Q: What surface of the target does the binder cover?

A: The target is COMM domain-containing protein 9 from Panpulmonata. The binder lies across two helical stretches and their adjoining loops, where hydrophobic side chains mix with lysines and exposed backbone. All structures and binding outcomes here are predictions, with no measurements behind them.

Q: The target sequence is: MKFNYSTLEILVKLSSKQQMLDLCDQAFLYRKRSPAHLPDSLVQSLSQTLLISLNDSRSCISTLSNLLKTAVFQGSTDPQVIVSLFPNGFHKNLRDLLTKIIIENMAKWKASAIANQGKFYF

The starting design, a 73-residue minibinder, is: NDGMTPEEVVEEAMARALKPFEAENPKGISPKKQREIAKLRAELLKAVRDKGMSLKKAKILAWAGIQLIAFDN

Predicted complex (target, then binder):
Amino acid sequence: MKFNYSTLEILVKLSSKQQMLDLCDQAFLYRKRSPAHLPDSLVQSLSQTLLISLNDSRSCISTLSNLLKTAVFQGSTDPQVIVSLFPNGFHKNLRDLLTKIIIENMAKWKASAIANQGKFYF
Amino acid sequence: NDGMTPEEVVEEAMARALKPFEAENPKGISPKKQREIAKLRAELLKAVRDKGMSLKKAKILAWAGIQLIAFDN
């Protein structure tokens, strides 16, 4: 509810699976940062790659970060649990894509979160 | 959809999604994935024809659907 999930629609401008996976890894890494404190290089790179405003880039990364943070905190790999994080009526295929990415990366992201407990995010 | 037929809407949405996917698979796309692409195309055509799905929504669903297929082994 606090995040506008429609900002995730700009992900369709990515040209490859690897670009999507790399963005998700970065969004997870910086999941505890406010939008204003996201690394400028990440925000600018996405803005340039997708030809979108810096504000839309920050909004997309922040929404993605919140989704990934919430999913990993819950820790479930049951697709129905992850699907329930999305608003009703959200684009089915984009929801299912993000759900698959979360499931496939759950173990890696959990391990990263445990290894980084107490570290500062700069 | 600015005078586009449902078939034109789907083909524009699919073409945009497929171009980078085909570039990443220069040896061709497997028969299984080709069938999945055909199924996605048919599902989008039905949605455009029956529910008046916009080109914008079709592009989102086509792109995401192709990425789902790309994740399959």

Is the binder with Ile60 to Ser and Ala70 to Leu poorer than this start?

A: Yes, a far poorer binder in prediction. Both positions are in the binder's third helix. Ile60 rests against the target's Glu9, Val12 and His91, while Ala70 grazes its Lys17. The variant has no reliable pose. Serine may leave a hydrophobic gap, or leucine may crowd the interface, but their effects cannot be separated.

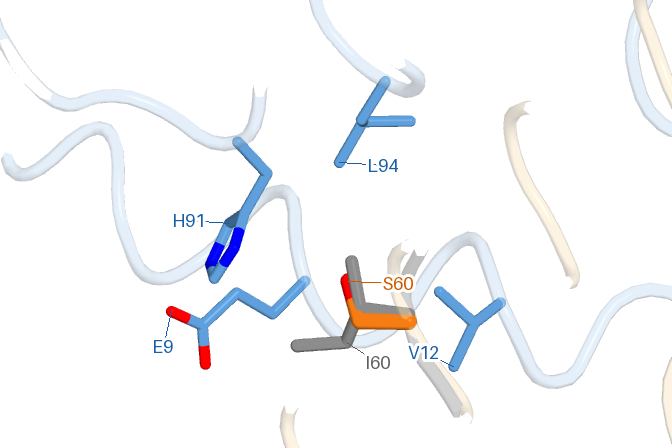
Ile60 to Ser, overlaid on the earlier pose by target Glu9, Val12, His91 and Leu94, with the old side chain gray, the new orange and target residues blue. Each close-up shows one of several predicted models, with close polar atoms joined by dashes; the discussion ignores those that don't recur across predictions.

Q: Say what Ile60 to Arg does to the interaction.

A: It is predicted to loosen it greatly, and no dependable pose emerges. Arginine might seem a partner for the target's Glu9, but a long, charged chain probably cannot replace isoleucine's compact packing against Val12 and His91.

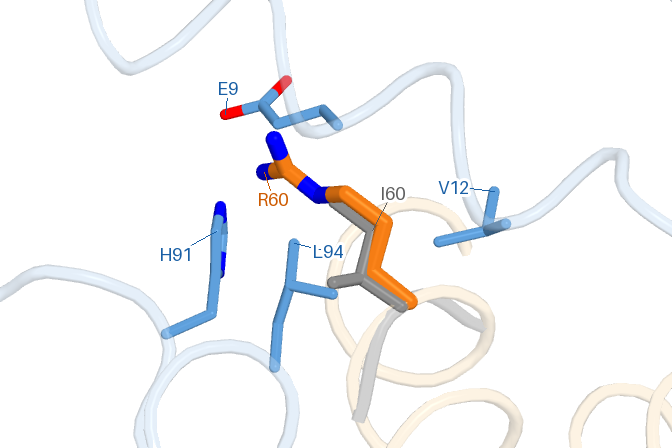
Ile60 to Arg, overlaid on the earlier pose by target Glu9, Val12, His91 and Leu94.

Q: What's the effect of Leu40 to Ile on binding?

A: Negative, as modelled. Leu40, in the second helix, only brushes the target's Asn93, and isoleucine makes no lasting contact. So small a difference does not explain the loss.

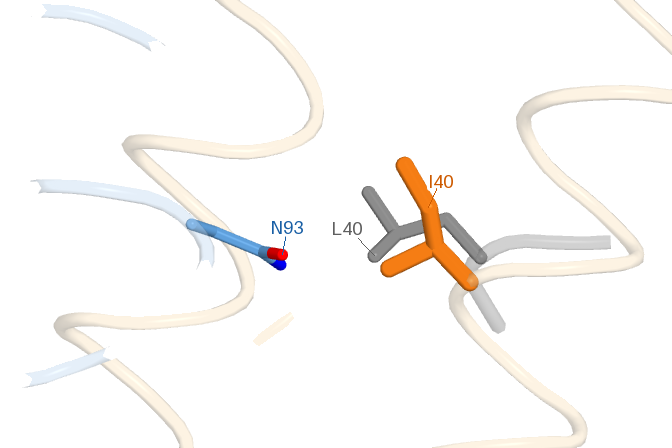
Leu40 to Ile, with target Asn93.

Q: Would Ile60 to Val with Leu68 to Tyr count as affinity maturation?

A: No, the pair sharply erodes predicted affinity and leaves the pose uncertain. Leu68, also in the third helix, lies against the target's Asn93, Asp96, Leu97 and Lys100. Tyrosine adds bulk and a hydroxyl there, while valine shortens the side chain facing Val12. Either could be responsible.

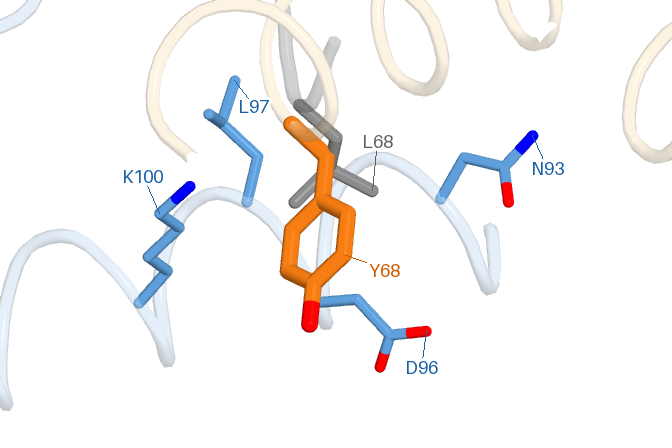
Leu68 to Tyr, with target Asn93, Asp96, Leu97 and Lys100.

Q: Is the Trp63 to Tyr variant a poorer binder than the best design so far?

A: Yes, it is expected to be much poorer, with no trustworthy pose. From the third helix, Trp63 packs against the target's Leu11, Val12, Leu14 and Leu97 and hydrogen-bonds to the backbone of Val12 and Leu14. Tyrosine's smaller ring and differently placed donor probably cannot do both jobs.

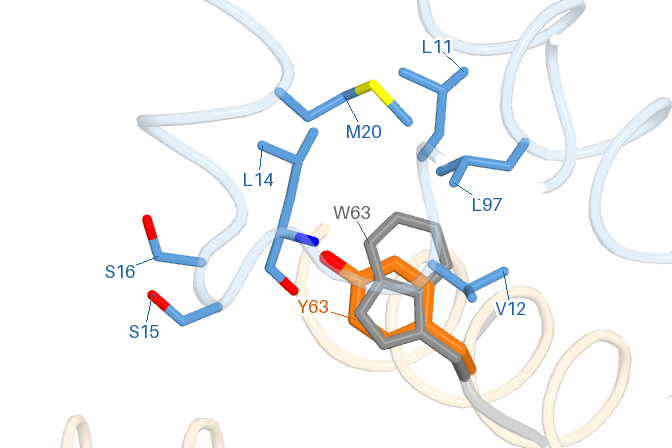
Trp63 to Tyr, overlaid on the earlier pose by target Leu11, Val12, Leu14, Ser15, Ser16, Met20 and Leu97.

Q: Say what Phe71 to Asn does to the interaction.

A: It loosens the modelled interaction. Phe71, at the end of the third helix, touches the target's Lys17, Leu21, Leu97, Lys100 and Ile101. Asn71 still meets Lys17, and its backbone hydrogen-bonds to Lys100, but that apparently cannot make up for the lost hydrophobic packing.

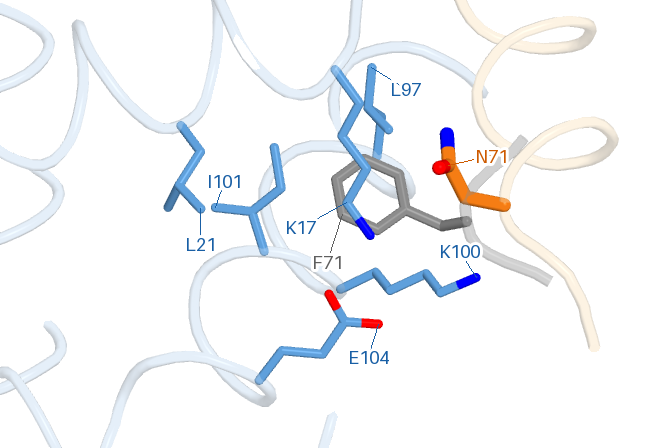
Phe71 to Asn, with target Lys17, Leu21, Leu97, Lys100, Ile101 and Glu104.

Q: What's the effect of Glu24 to Trp?

A: Negative, by prediction. Glu24, in the first helix, leans on the target's Ser16, whereas tryptophan finds no steady partner. This polar loop may offer a large ring little to settle against.

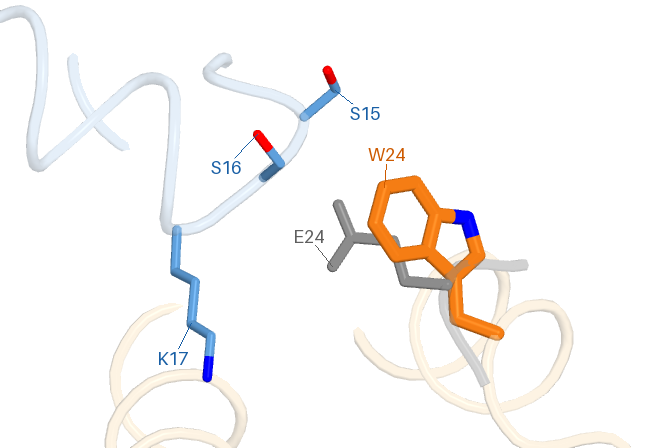
Glu24 to Trp, with target Ser15, Ser16 and Lys17.

Q: Would Ala70 to Ser be considered an affinity-maturing change?

A: Yes, it matures computed affinity and becomes the best design so far. Where alanine hardly reaches the target's Lys17, Ser70 hydrogen-bonds to it. The bond uses the binder's backbone, so serine may help by subtly repositioning the end of the helix.

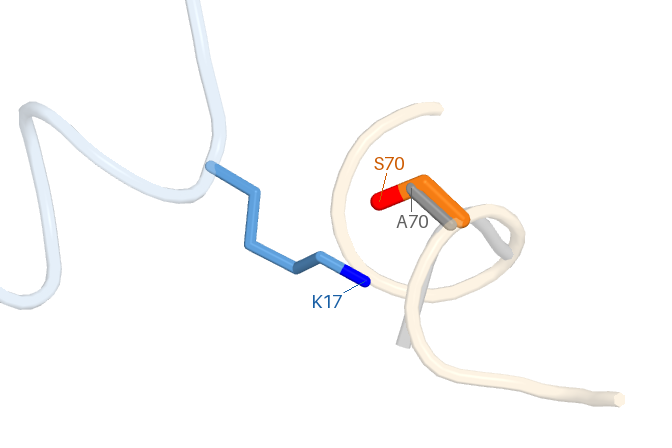
Ala70 to Ser, with target Lys17.

Q: With Ser70 kept, do Ile60 to Gln and Gln67 to Leu make a poorer binder?

A: Yes, far poorer in the model, which cannot place it with confidence. Gln67, in the third helix, lies on the target's Leu97, which might suit leucine, but position 60 turns polar beside the target's Val12. The result echoes the earlier Ile60 mutations without isolating either change.

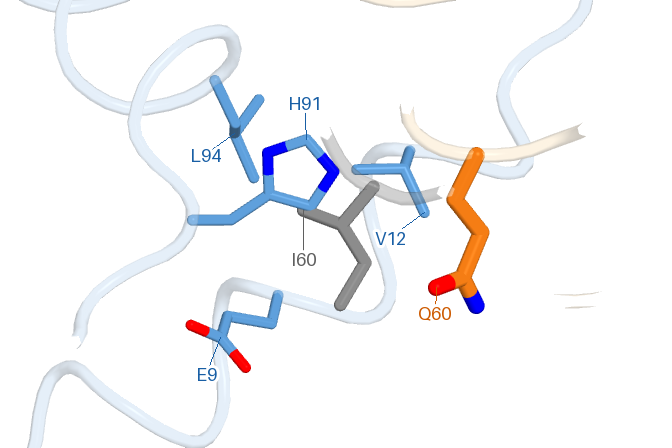
Ile60 to Gln, with target Glu9, Val12, His91 and Leu94.

Q: Say what Glu24 to His does to the interaction.

A: Nothing notable; the predicted interaction holds, and Glu24 stays. In this background, glutamate and histidine both just skim the target's Ser15 and Ser16, so the negative charge seems dispensable.

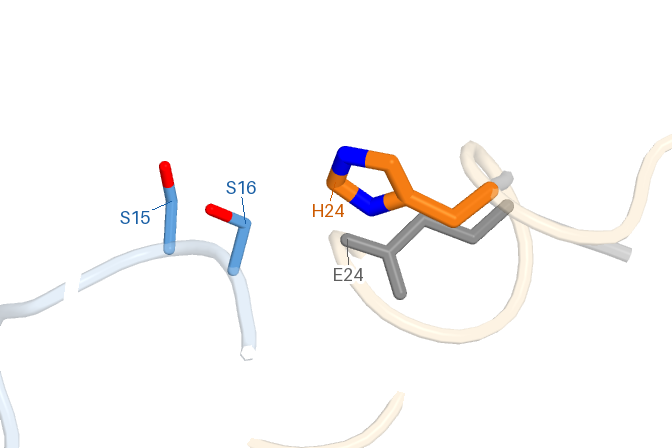
Glu24 to His, with target Ser15 and Ser16.

Q: What's the effect of Leu61 to Glu?

A: Positive in prediction, making this the best design so far. Leu61, in the third helix, packs against the target's His91 and Asn93, with its own backbone bonded to Asn93. Glutamate keeps all that, touches Lys92, and hydrogen-bonds to the backbone of Lys92, Asn93 and Leu94. These begin a target helix, where free amide groups probably welcome a carboxylate. The binder's Lys57 also gains a hydrogen bond to His91, while its Arg16 loses one to the backbone of Val12.

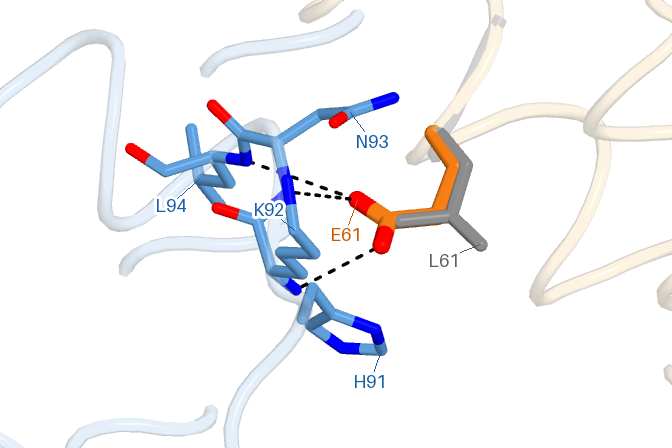
Leu61 to Glu, with target His91, Lys92, Asn93 and Leu94.

Q: On top of Ser70 and Glu61, would Glu24 to Tyr mature affinity?

A: No, it erodes expected affinity. Glutamate's contact with the target's Ser16 disappears, and nothing stable replaces it. Like tryptophan, tyrosine may be too bulky for a spot that tolerates the smaller histidine.

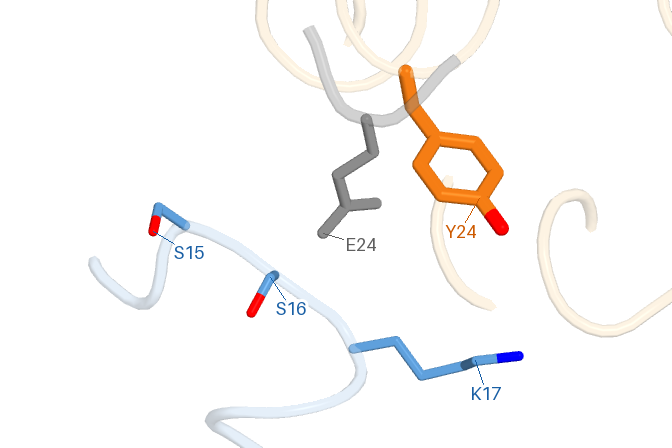
Glu24 to Tyr, with target Ser15, Ser16 and Lys17.

Q: Is the variant with Glu61 to Lys and Gly65 to Ala poorer than the best design so far?

A: Yes, it is predicted to bind much more weakly, with no convincing pose. Lysine cannot accept hydrogen bonds from the target's backbone as glutamate does, and it brings positive charge near the target's Lys92. Alanine adds a methyl where Gly65, one helical turn along, grazes the target's Asn93. The charge reversal is a plausible cause, but is not isolated.

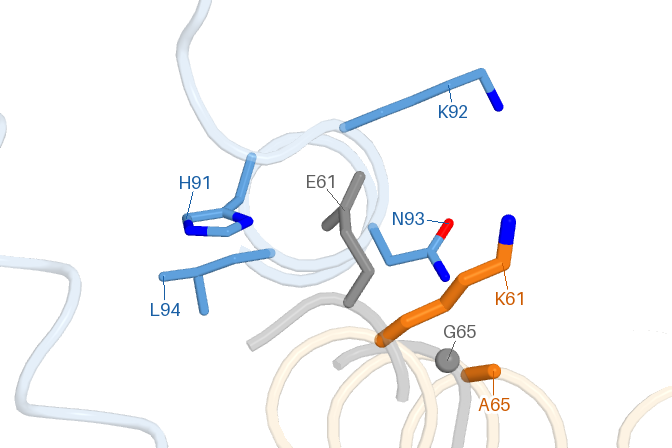
Glu61 to Lys and Gly65 to Ala, with target His91, Lys92, Asn93 and Leu94.

Q: Say what Phe71 to Met does to the interaction.

A: The computed interaction holds about level, so Phe71 stays. Methionine keeps the target's Lys17, Lys100 and Ile101 but gives up Leu21 and Leu97, and the binder's Trp63 loses touch with the target's Met20. Set beside asparagine, this suggests that hydrophobic character matters more here than a ring.

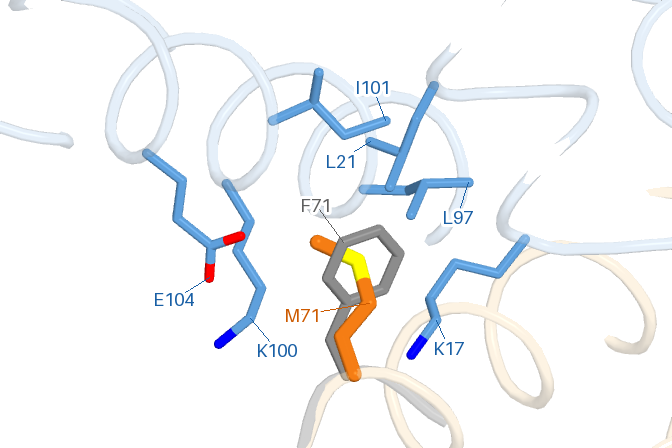
Phe71 to Met, with target Lys17, Leu21, Leu97, Lys100, Ile101 and Glu104.

Q: What's the effect of Ile60 to Phe with Glu61 to Asp?

A: Strongly negative, as predicted, and the pose is unresolved. Ile60 now fits among the target's Glu9, Val12, His91 and Leu94, where phenylalanine may be too large. Aspartate keeps the charge but may fall short of the backbone that glutamate reaches. The loss could come from either or both.

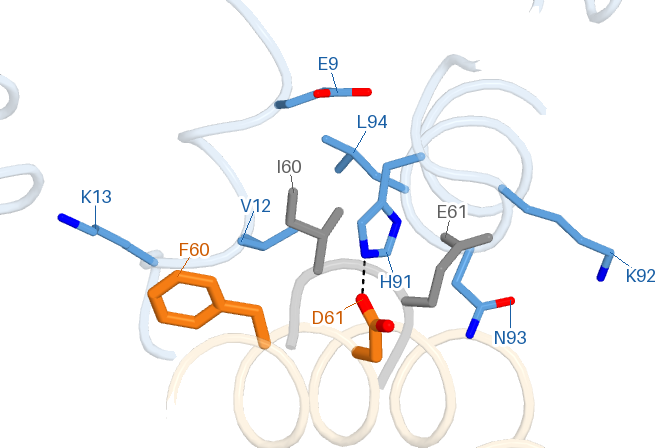
Ile60 to Phe and Glu61 to Asp, with target Glu9, Val12, Lys13, His91, Lys92, Asn93 and Leu94.

Q: Would Leu68 to Phe be an affinity-maturing change?

A: No, modelled affinity stays flat, and Leu68 remains. Phenylalanine keeps the target's Asp96, Leu97 and Lys100 and loses Asn93. There is apparently room for a ring, but no reward for it.

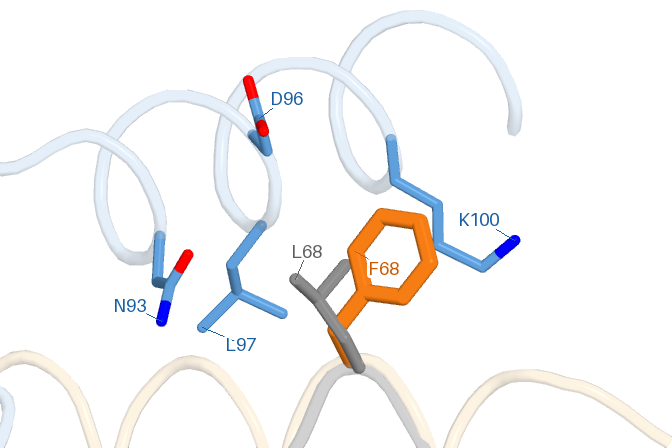
Leu68 to Phe, with target Asn93, Asp96, Leu97 and Lys100.

Q: Do Pro20 to Tyr and Phe71 to Met give a poorer binder than the best design so far?

A: No, a better one in prediction, and both mutations are kept. Tyr20, in the first helix, rests on the target's Ser15 as proline does, and Met71 again meets its Lys17, Lys100 and Ile101. The binder's Arg16 gains hydrogen bonds to the backbone of the target's Val12, Lys13 and Leu14, while its Lys56 loses a salt bridge to Glu9. Since Met71 alone is neutral, the gain points to Tyr20, by itself or in combination. Replacing proline may let the first helix position Arg16 better.

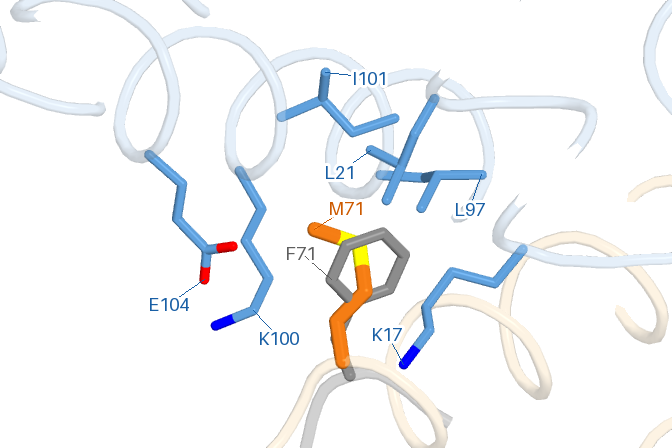
Phe71 to Met, with target Lys17, Leu21, Leu97, Lys100, Ile101 and Glu104.

Q: Which design is best overall?

A: The one combining Pro20 to Tyr, Leu61 to Glu, Ala70 to Ser and Phe71 to Met. It has a confidently modelled interface and is predicted to bind far better than the start.

Its sequence is: NDGMTPEEVVEEAMARALKYFEAENPKGISPKKQREIAKLRAELLKAVRDKGMSLKKAKIEAWAGIQLISMDN

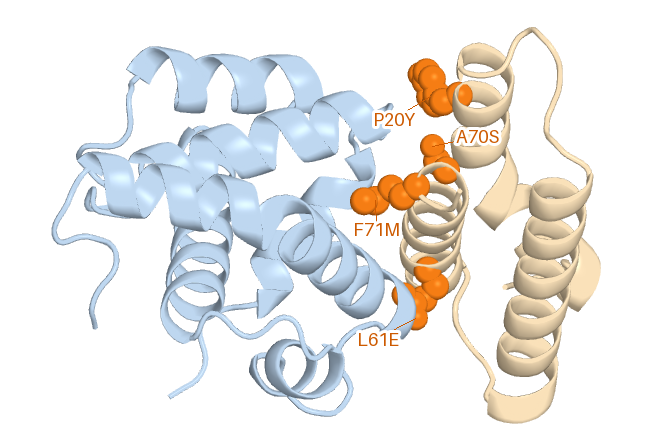
The whole final complex, with the target pale blue, the binder pale orange and the side chains that differ from the start as orange spheres.

Q: What does this target want from a binder?

A: The predictions favor a hydrophobic face on the binder's third helix: Ile60 against the target's Val12 and His91, Trp63 between its Leu11, Val12, Leu14 and Leu97, and Ala64 against its Asn93 and Leu94. Toward the target's Lys100 there is more freedom, with leucine or phenylalanine at 68 and phenylalanine or methionine at 71.

They also favor hydrogen bonds to the target's exposed backbone, from Glu61 at Lys92 through Leu94, and from Trp63 and Arg16 around Val12 through Leu14. Ser70 suits the edge by the target's Lys17, and Tyr20, tested only with Met71, the edge by its Ser15.

They disfavor tyrosine at 63, asparagine at 71, isoleucine at 40 and large aromatics at 24. Every design that replaces Ile60, or swaps Glu61 for lysine or aspartate, is predicted to bind far worse, although among these only Ile60 to Arg is tested alone.